Mutations in a minibinder against an AhpD family protein

The surface this binder covers is mostly helical, with charged and polar side chains running beside a few nonpolar patches. It belongs to an alkylhydroperoxidase AhpD family core domain-containing protein from Neisseriaceae. All structures and binding outcomes here are computed predictions, with no laboratory measurement behind them.

Target sequence: MRKREPARLDFNEIGKRYDNVIRQVEGLLAENTIEPKLRELVKIRAAQINGSLFHVDKHVKLAKSLGEQELRLHHLSIWYDSDLFSDRERAALQWTELLTKLCGHGVSRKDYDYIKDFFSEEELVDLSFIIATANSRHRLAAAFLPEVGVEDNWLGFTK

Starting binder, 66 residues: SEQAEYWRLRLRIMLNAMDDEGIESPEVRRARAALAEAEATGEAPDREIYRKVDQFHIEEGPPVHF

Backbone model:
Amino acid sequence: MRKREPARLDFNEIGKRYDNVIRQVEGLLAENTIEPKLRELVKIRAAQINGSLFHVDKHVKLAKSLGEQELRLHHLSIWYDSDLFSDRERAALQWTELLTKLCGHGVSRKDYDYIKDFFSEEELVDLSFIIATANSRHRLAAAFLPEVGVEDNWLGFTK
Amino acid sequence: SEQAEYWRLRLRIMLNAMDDEGIESPEVRRARAALAEAEATGEAPDREIYRKVDQFHIEEGPPVHF
Repeated sequence: MRKREPARLDFNEIGKRYDNVIRQVEGLLAENTIEPKLRELVKIRAAQINGSLFHVDKHVKLAKSLGEQELRLHHLSIWYDSDLFSDRERAALQWTELLTKLCGHGVSRKDYDYIKDFFSEEELVDLSFIIATANSRHRLAAAFLPEVGVEDNWLGFTK
Repeated sequence: SEQAEYWRLRLRIMLNAMDDEGIESPEVRRARAALAEAEATGEAPDREIYRKVDQFHIEEGPPVHF
């Protein structure tokens, strides 16, 4: 069985001055127009796309602590074919795909006009900052490989 | 509400992390009391108490991310 590589640099301590500001941003995002369970779904989906096991592990646990259903979490990586997500949730997940994968072409006018049917201007900006901030966390984790599950005791998860 | 539940969860996680590190302060003690009241009533913790301990946690606590 393949063993996961140990954590690399302790980037949160070395870069504490940057991390403190990002944590303040996350504090603001905790009080915005997007409902908490949807915030967790989009964070999980972005983490799946970016291949961040650390963030998939953490945010699935947070989603479950908020009452998220196991079957919805299992469908999330294939959400497009699933009937378990509302139209609002599907729109947010599509937005997550667009802002995470970007592909050098940005976001088309068609896709921008579509999302506006589901989110007000304030909601769309809030959703976009949630996704962008999550992506920044995923990139740091990809480089420095923080240990998965180190926060379990704090999250209320024990083996 | 969903948001109230999230604020209780977030506060609980922050306090657990500070407890694990043995960190005490007026902010932490006040927040612990606010969480206990919020859990008993099902309401969100007092917003000012929450914001003050959140700032203290950022400055003095372990790096818990959300």

The binder's first helix stretches from target Pro36 and Lys37, past Ala30 and Leu66, to Trp154. Its third helix and tail loop meet the area around target Arg23. Each variant is made from and compared with the baseline, the best design so far, which is initially the starting binder.

E21A/H57S is predicted to bind more tightly and becomes the baseline. Binder position 21 has no lasting target contact in either form. In the third helix, Ser57 keeps both kinds of hydrogen bond that histidine makes to target Arg23. A backbone bond to that arginine passes from binder Ile58 to Val64, and binder Gln3 loses its bond to target Arg39. The smaller serine may let the tail settle differently, but neither mutation can be credited alone.

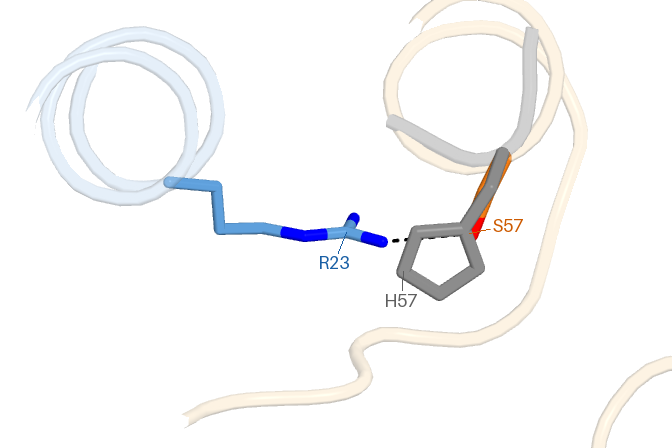
H57S beside target Arg23, with the old side chain in gray, the new one in orange and the target in blue. Here and below, any dashes link polar atoms that lie close in one sampled model; the text follows the consensus of the predictions, so the two can differ.

D20K/R51E scores below the baseline. Binder Asp20, in the first helix, hydrogen-bonds to target Asn153 and Trp154, whereas lysine only rests against the tryptophan. In the third helix, Glu51 gives up the arginine's salt bridge to target Glu31. Either charge reversal could account for the loss, despite new contacts to Glu31 from binder Gln3 and Trp7.

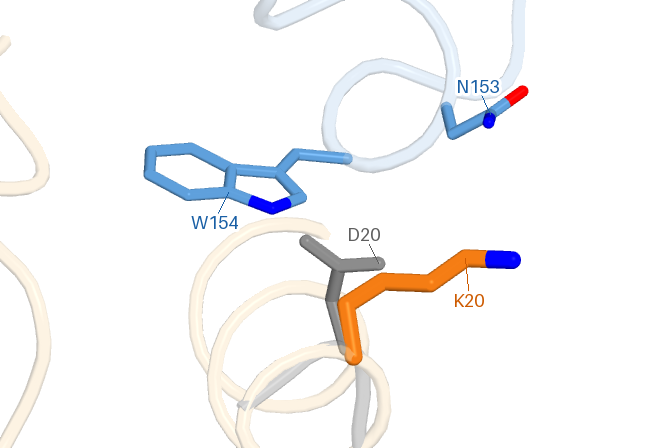
D20K beside target Asn153 and Trp154.

L9K/V64T is computed to be strongly unfavorable. In the baseline, binder Leu9 lies against target Ser65 and Leu66, and Val64 in the tail against target Trp154. The variant cannot be placed reliably, so its contacts are unknown. Adding charge and polarity at two nonpolar contacts is a plausible cause.

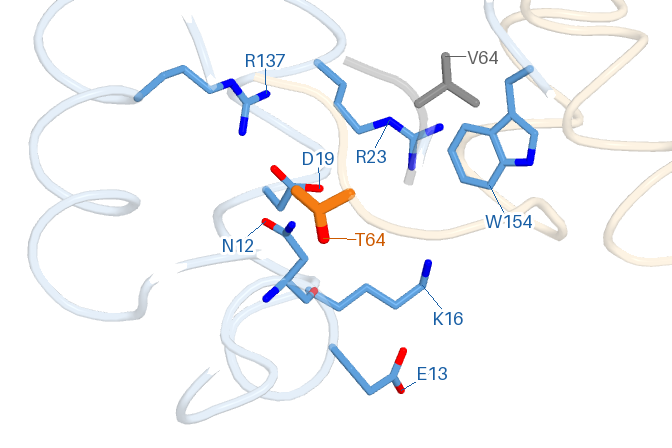
V64T laid onto the earlier design's pose, near target Asp19, Arg23, Arg137 and Trp154.

E5Y/I13T is expected to reduce affinity greatly. Binder Tyr5 packs against target Ser65 and Leu66 and bonds to the Ser65 backbone, but binder Leu9 loses its hold on both residues. Further along the first helix, Thr13 still meets target Trp154 and Leu155, with less nonpolar surface than isoleucine offers. Displacement of Leu9, poorer cover of the tryptophan, or both may be responsible.

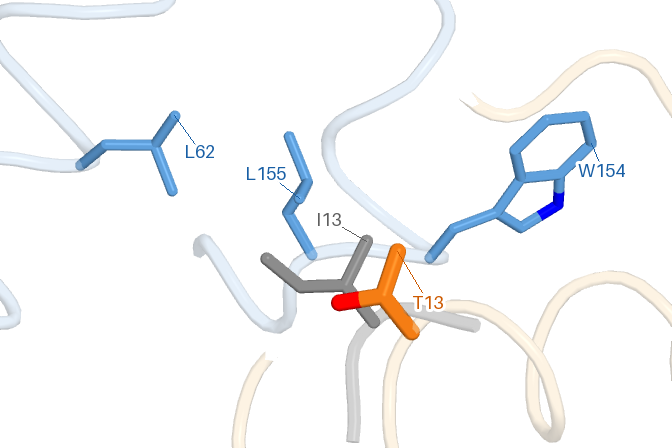
I13T among target Leu62, Trp154 and Leu155.

With R51G/P62V, the binder is predicted to bind more weakly. Glycine removes the salt bridge to target Glu31 and generally makes a helix less stable. In the tail, Val62 still touches target Trp154 but lacks proline's backbone bond to target Arg23. Binder Ser57 also lets go of that arginine, and a new salt bridge to it from binder Asp54 apparently does not compensate.

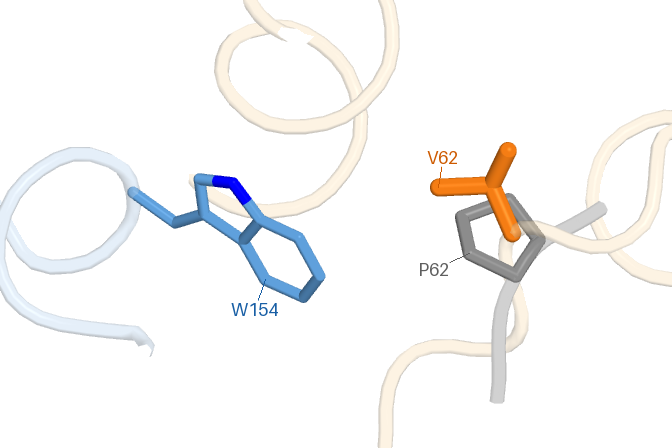
P62V beside target Trp154.

D20E scores about level with the baseline and is not carried forward. Glutamate preserves the hydrogen bonds to target Asn153 and Trp154 and the packing against the ring. The site appears to accept an acidic side chain of either length.

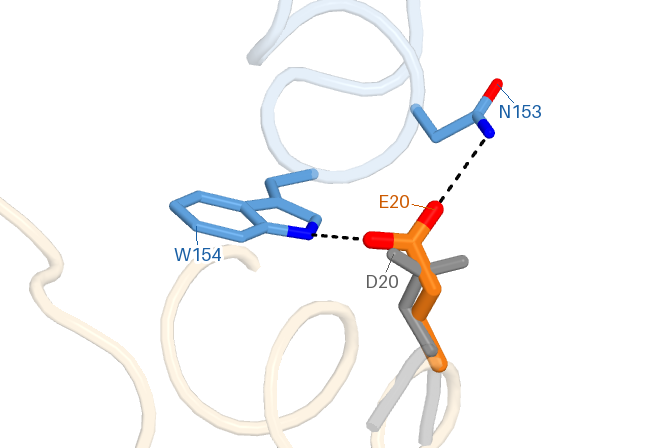
D20E beside target Asn153 and Trp154.

L9Q is computed to be unfavorable. Glutamine bonds to the backbone of target Leu62 and touches Leu62 and Leu66, but leaves Ser65. Binder Tyr6 meanwhile trades its packing on target Leu66 for a bond to target Arg39. The added hydrogen bonds seem a poor exchange for leucine's nonpolar fit.

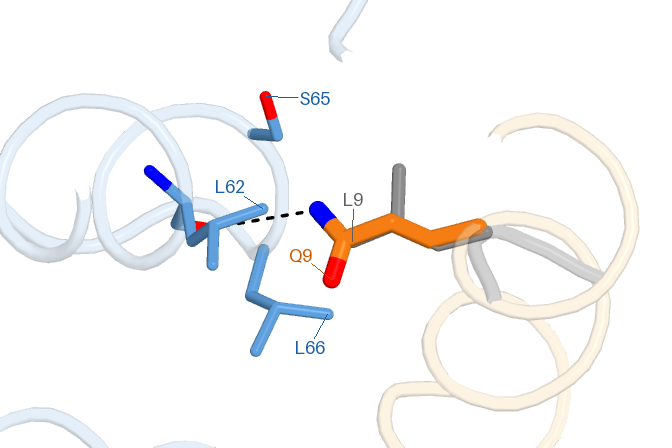
L9Q near target Leu62, Ser65 and Leu66.

E2R/E59D is expected to reduce affinity. At the start of the first helix, Glu2 lies against target Pro36 and Lys37 and bonds to the lysine's backbone. Arginine only grazes that lysine, perhaps because the two positive charges repel. Binder position 59 loses a marginal contact with target Lys16, so position 2 is the likelier cause, though it is not tested alone.

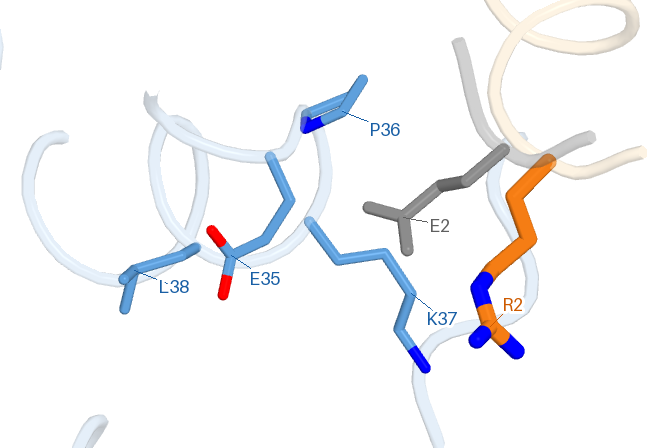
E2R near target Glu35, Pro36, Lys37 and Leu38.

N16D scores below the baseline. Both side chains reach target Trp154 from the first helix, but only asparagine bonds to its backbone. An amide can donate a hydrogen bond to a backbone carbonyl and a carboxylate cannot, which probably explains why a swap of nearly identical shapes matters.

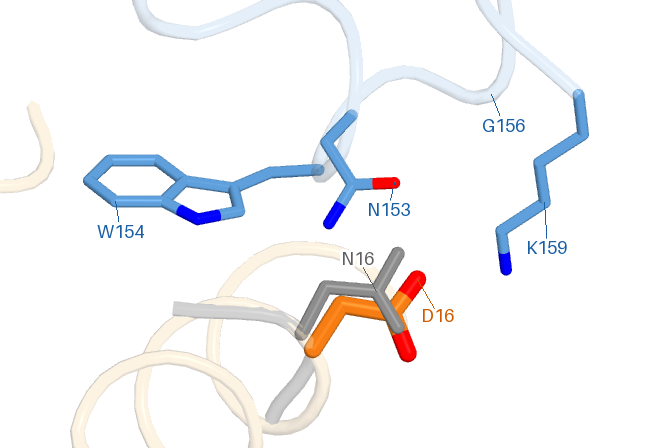
N16D near target Asn153, Trp154, Gly156 and Lys159.

E2D/F66D is predicted to bind far more weakly. The shorter Asp2 loses the bond to target Lys37 and hardly reaches Pro36. At the binder's other end, Asp66 forms a salt bridge with target Lys43 but sits close to the like charge of target Glu26. Neighboring binder His65 leaves target Asp19 and Arg23 and bonds to Asn12. Disruption at either end could contribute.

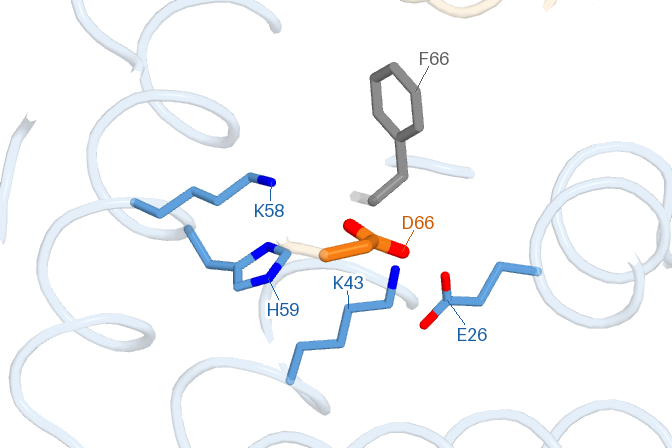
F66D among target Glu26, Lys43, Lys58 and His59.

W7F is expected to enhance affinity and joins E21A/H57S in the baseline. Tryptophan at this first-helix position packs against target Glu31, while phenylalanine covers both Ala30 and Glu31. Binder Gln3 also regains its bond to target Arg39. The smaller ring may seat the helix better against this surface.

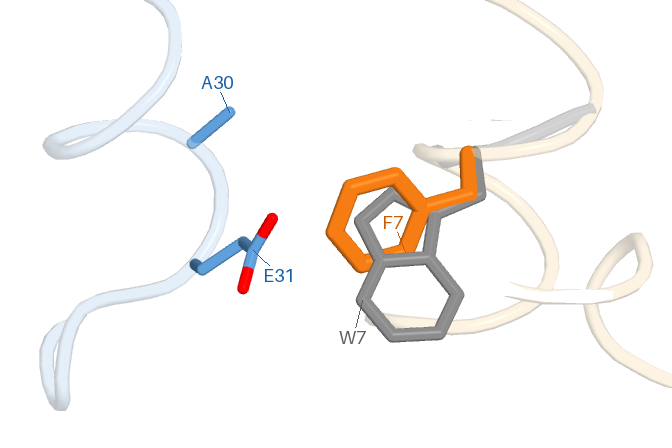
W7F beside target Ala30 and Glu31.

A17V is computed to be unfavorable. Valine touches target Trp154 as alanine does, but binder Asp20 loses its bond to target Asn153, and binder Pro62 its backbone bond to target Arg23. This suggests a close fit between the first helix and the tryptophan, where a branched side chain disturbs nearby contacts.

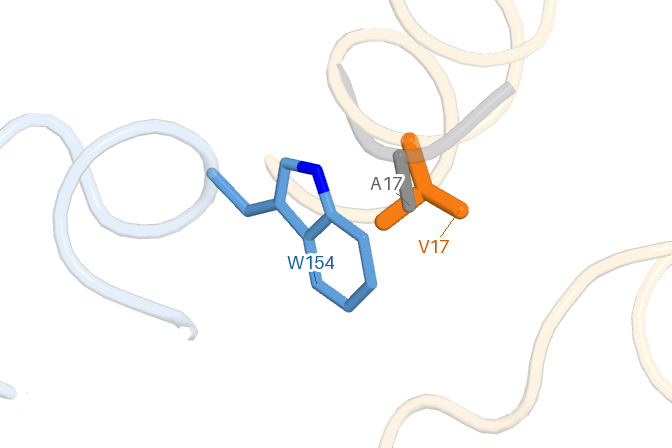
A17V beside target Trp154.

E59D/H65S leaves predicted binding about unchanged, and the baseline stays. Binder position 59 remains at the fringe of target Lys16. In the tail, Ser65 gives up histidine's contacts with target Asp19, Arg23 and Arg137, but adds a side-chain bond to target Lys58 alongside the existing backbone one. New backbone bonds from binder Ile58 to target Lys16 and from binder Phe66 to target Glu26 may help balance the loss.

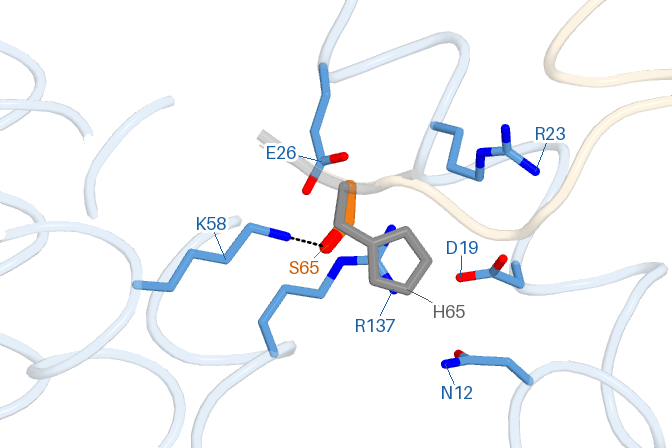
H65S among target Asp19, Arg23, Glu26, Lys58 and Arg137.

F66Y is computed to be roughly neutral and is not kept. The binder's terminal residue bonds to target Lys43 through its backbone in both forms, so the extra hydroxyl has no evident role at the interface.

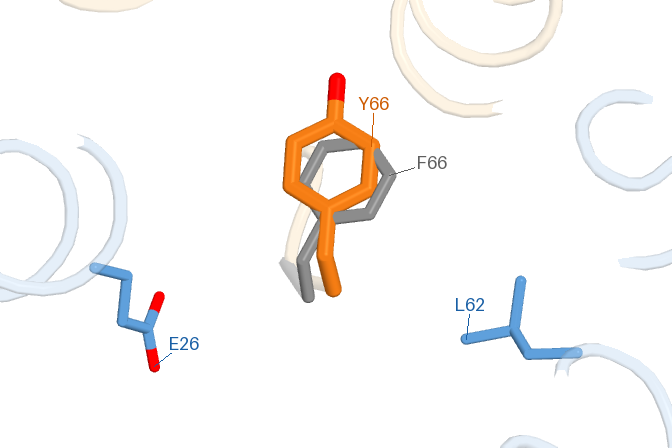
F66Y near target Glu26 and Leu62.

With H65N, the design scores below the baseline. Asparagine retains the backbone bond to target Lys58 and some packing on Arg137, but loses the hydrogen bonds to Asp19 and Arg137. Binder Phe7 also leaves target Ala30, and binder Asp20 leaves target Asn153. Unlike the serine variant, this one gains no replacement bonds, which may explain the difference.

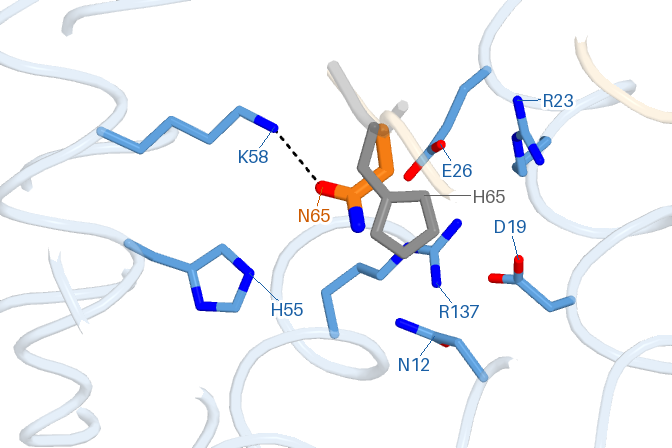
H65N among target Asp19, Arg23, Lys58 and Arg137.

Q3R/D54Y is computed to be favorable, and both mutations enter the baseline. In the third helix, Asp54 only brushes target Gly27, whereas tyrosine lies across Arg23 and Gly27 and bonds to their backbones. Glycine's lack of a side chain plausibly leaves room for the ring. Binder Gln55 gains a bond to target Gln24. Binder Arg3 replaces glutamine's bonds to target Ala30 and Arg39 with one to the Asn32 backbone, and sits near the like charge of Arg39. The contacts point toward the tyrosine, but the two effects are not separated.

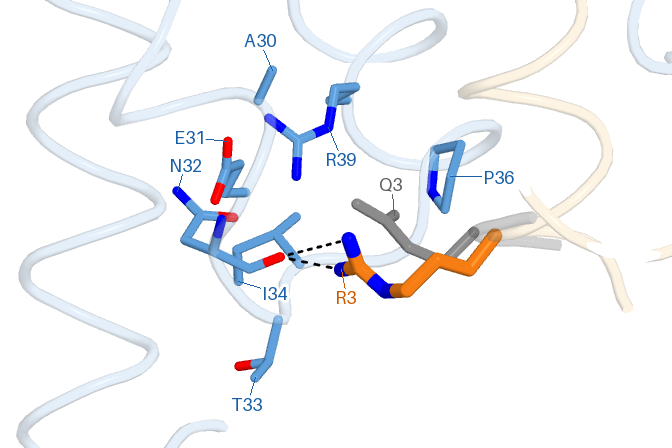
Q3R near target Ala30, Asn32, Pro36 and Arg39.

L9A/D20E is predicted to bind more weakly. Alanine no longer reaches target Ser65 and Leu66, while binder Glu20 bonds to target Asn153 and Trp154 but stops packing on the ring. Since D20E alone is neutral on an earlier baseline, removal of the leucine is the more probable cause.

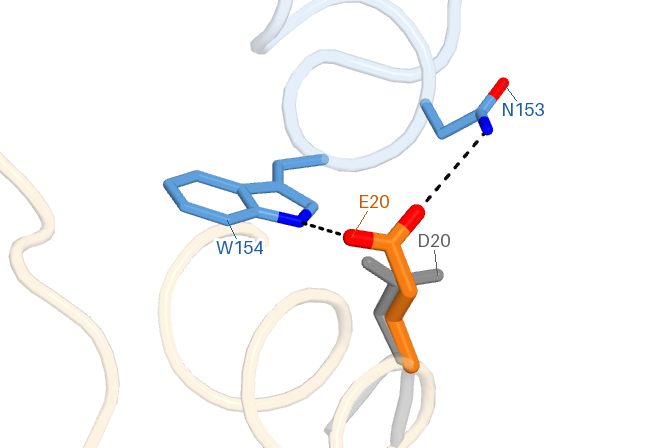
D20E with target Asn153 and Trp154.

R3F scores about the same as the baseline and is not adopted. Phenylalanine loses the bond to target Asn32, removes the like charge near Arg39, and lies along target Thr33, Ile34, Glu35 and Pro36. These gains and losses appear to cancel.

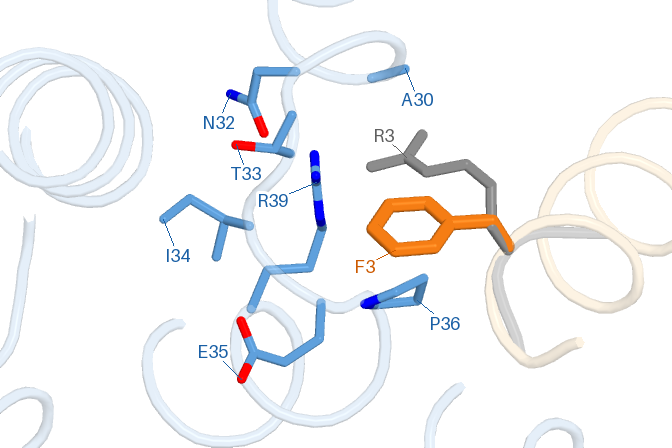
R3F near target Asn32, Thr33, Ile34, Glu35, Pro36 and Arg39.

The best design overall carries Q3R/W7F/E21A/D54Y/H57S. It is predicted to bind far more tightly than the starting binder, and its interface is modelled with confidence.

Final sequence: SERAEYFRLRLRIMLNAMDDAGIESPEVRRARAALAEAEATGEAPDREIYRKVYQFSIEEGPPVHF

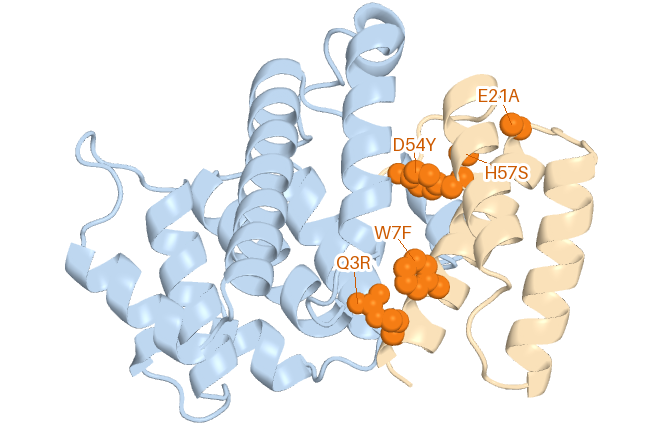
The whole final complex, with the target pale blue, the binder pale orange and the side chains that differ from the start as orange spheres.

The predictions favor a binder that surrounds target Trp154 with nonpolar side chains, here Ile13, a small Ala17, Pro62 and Val64. These are supported by a hydrogen-bond donor at binder position 16 and an acid of either length at 20. Elsewhere on the first helix, they favor leucine at 9 against target Leu66, phenylalanine over tryptophan at 7 against target Ala30 and Glu31, and probably glutamate at 2 by target Lys37. Binder position 3 accepts arginine or phenylalanine.

Target Arg23 is the other center of the modelled interface, held by binder Tyr54, Ser57, Ile58 and the tail backbone, while binder Arg47 and Arg51 pair with target Glu31. Histidine suits binder position 65, with serine tolerated alongside E59D, and either phenylalanine or tyrosine serves at 66.

Single mutations argue against glutamine at binder position 9, aspartate at 16, valine at 17 and asparagine at 65. With less certainty, because the evidence comes from paired mutations, the predictions also disfavor shortening or charging Leu9, polar residues at 13 and 64, tyrosine at 5, charge reversal at 2, 20 or 51, replacing Pro62, and an acid at 66 beside target Glu26.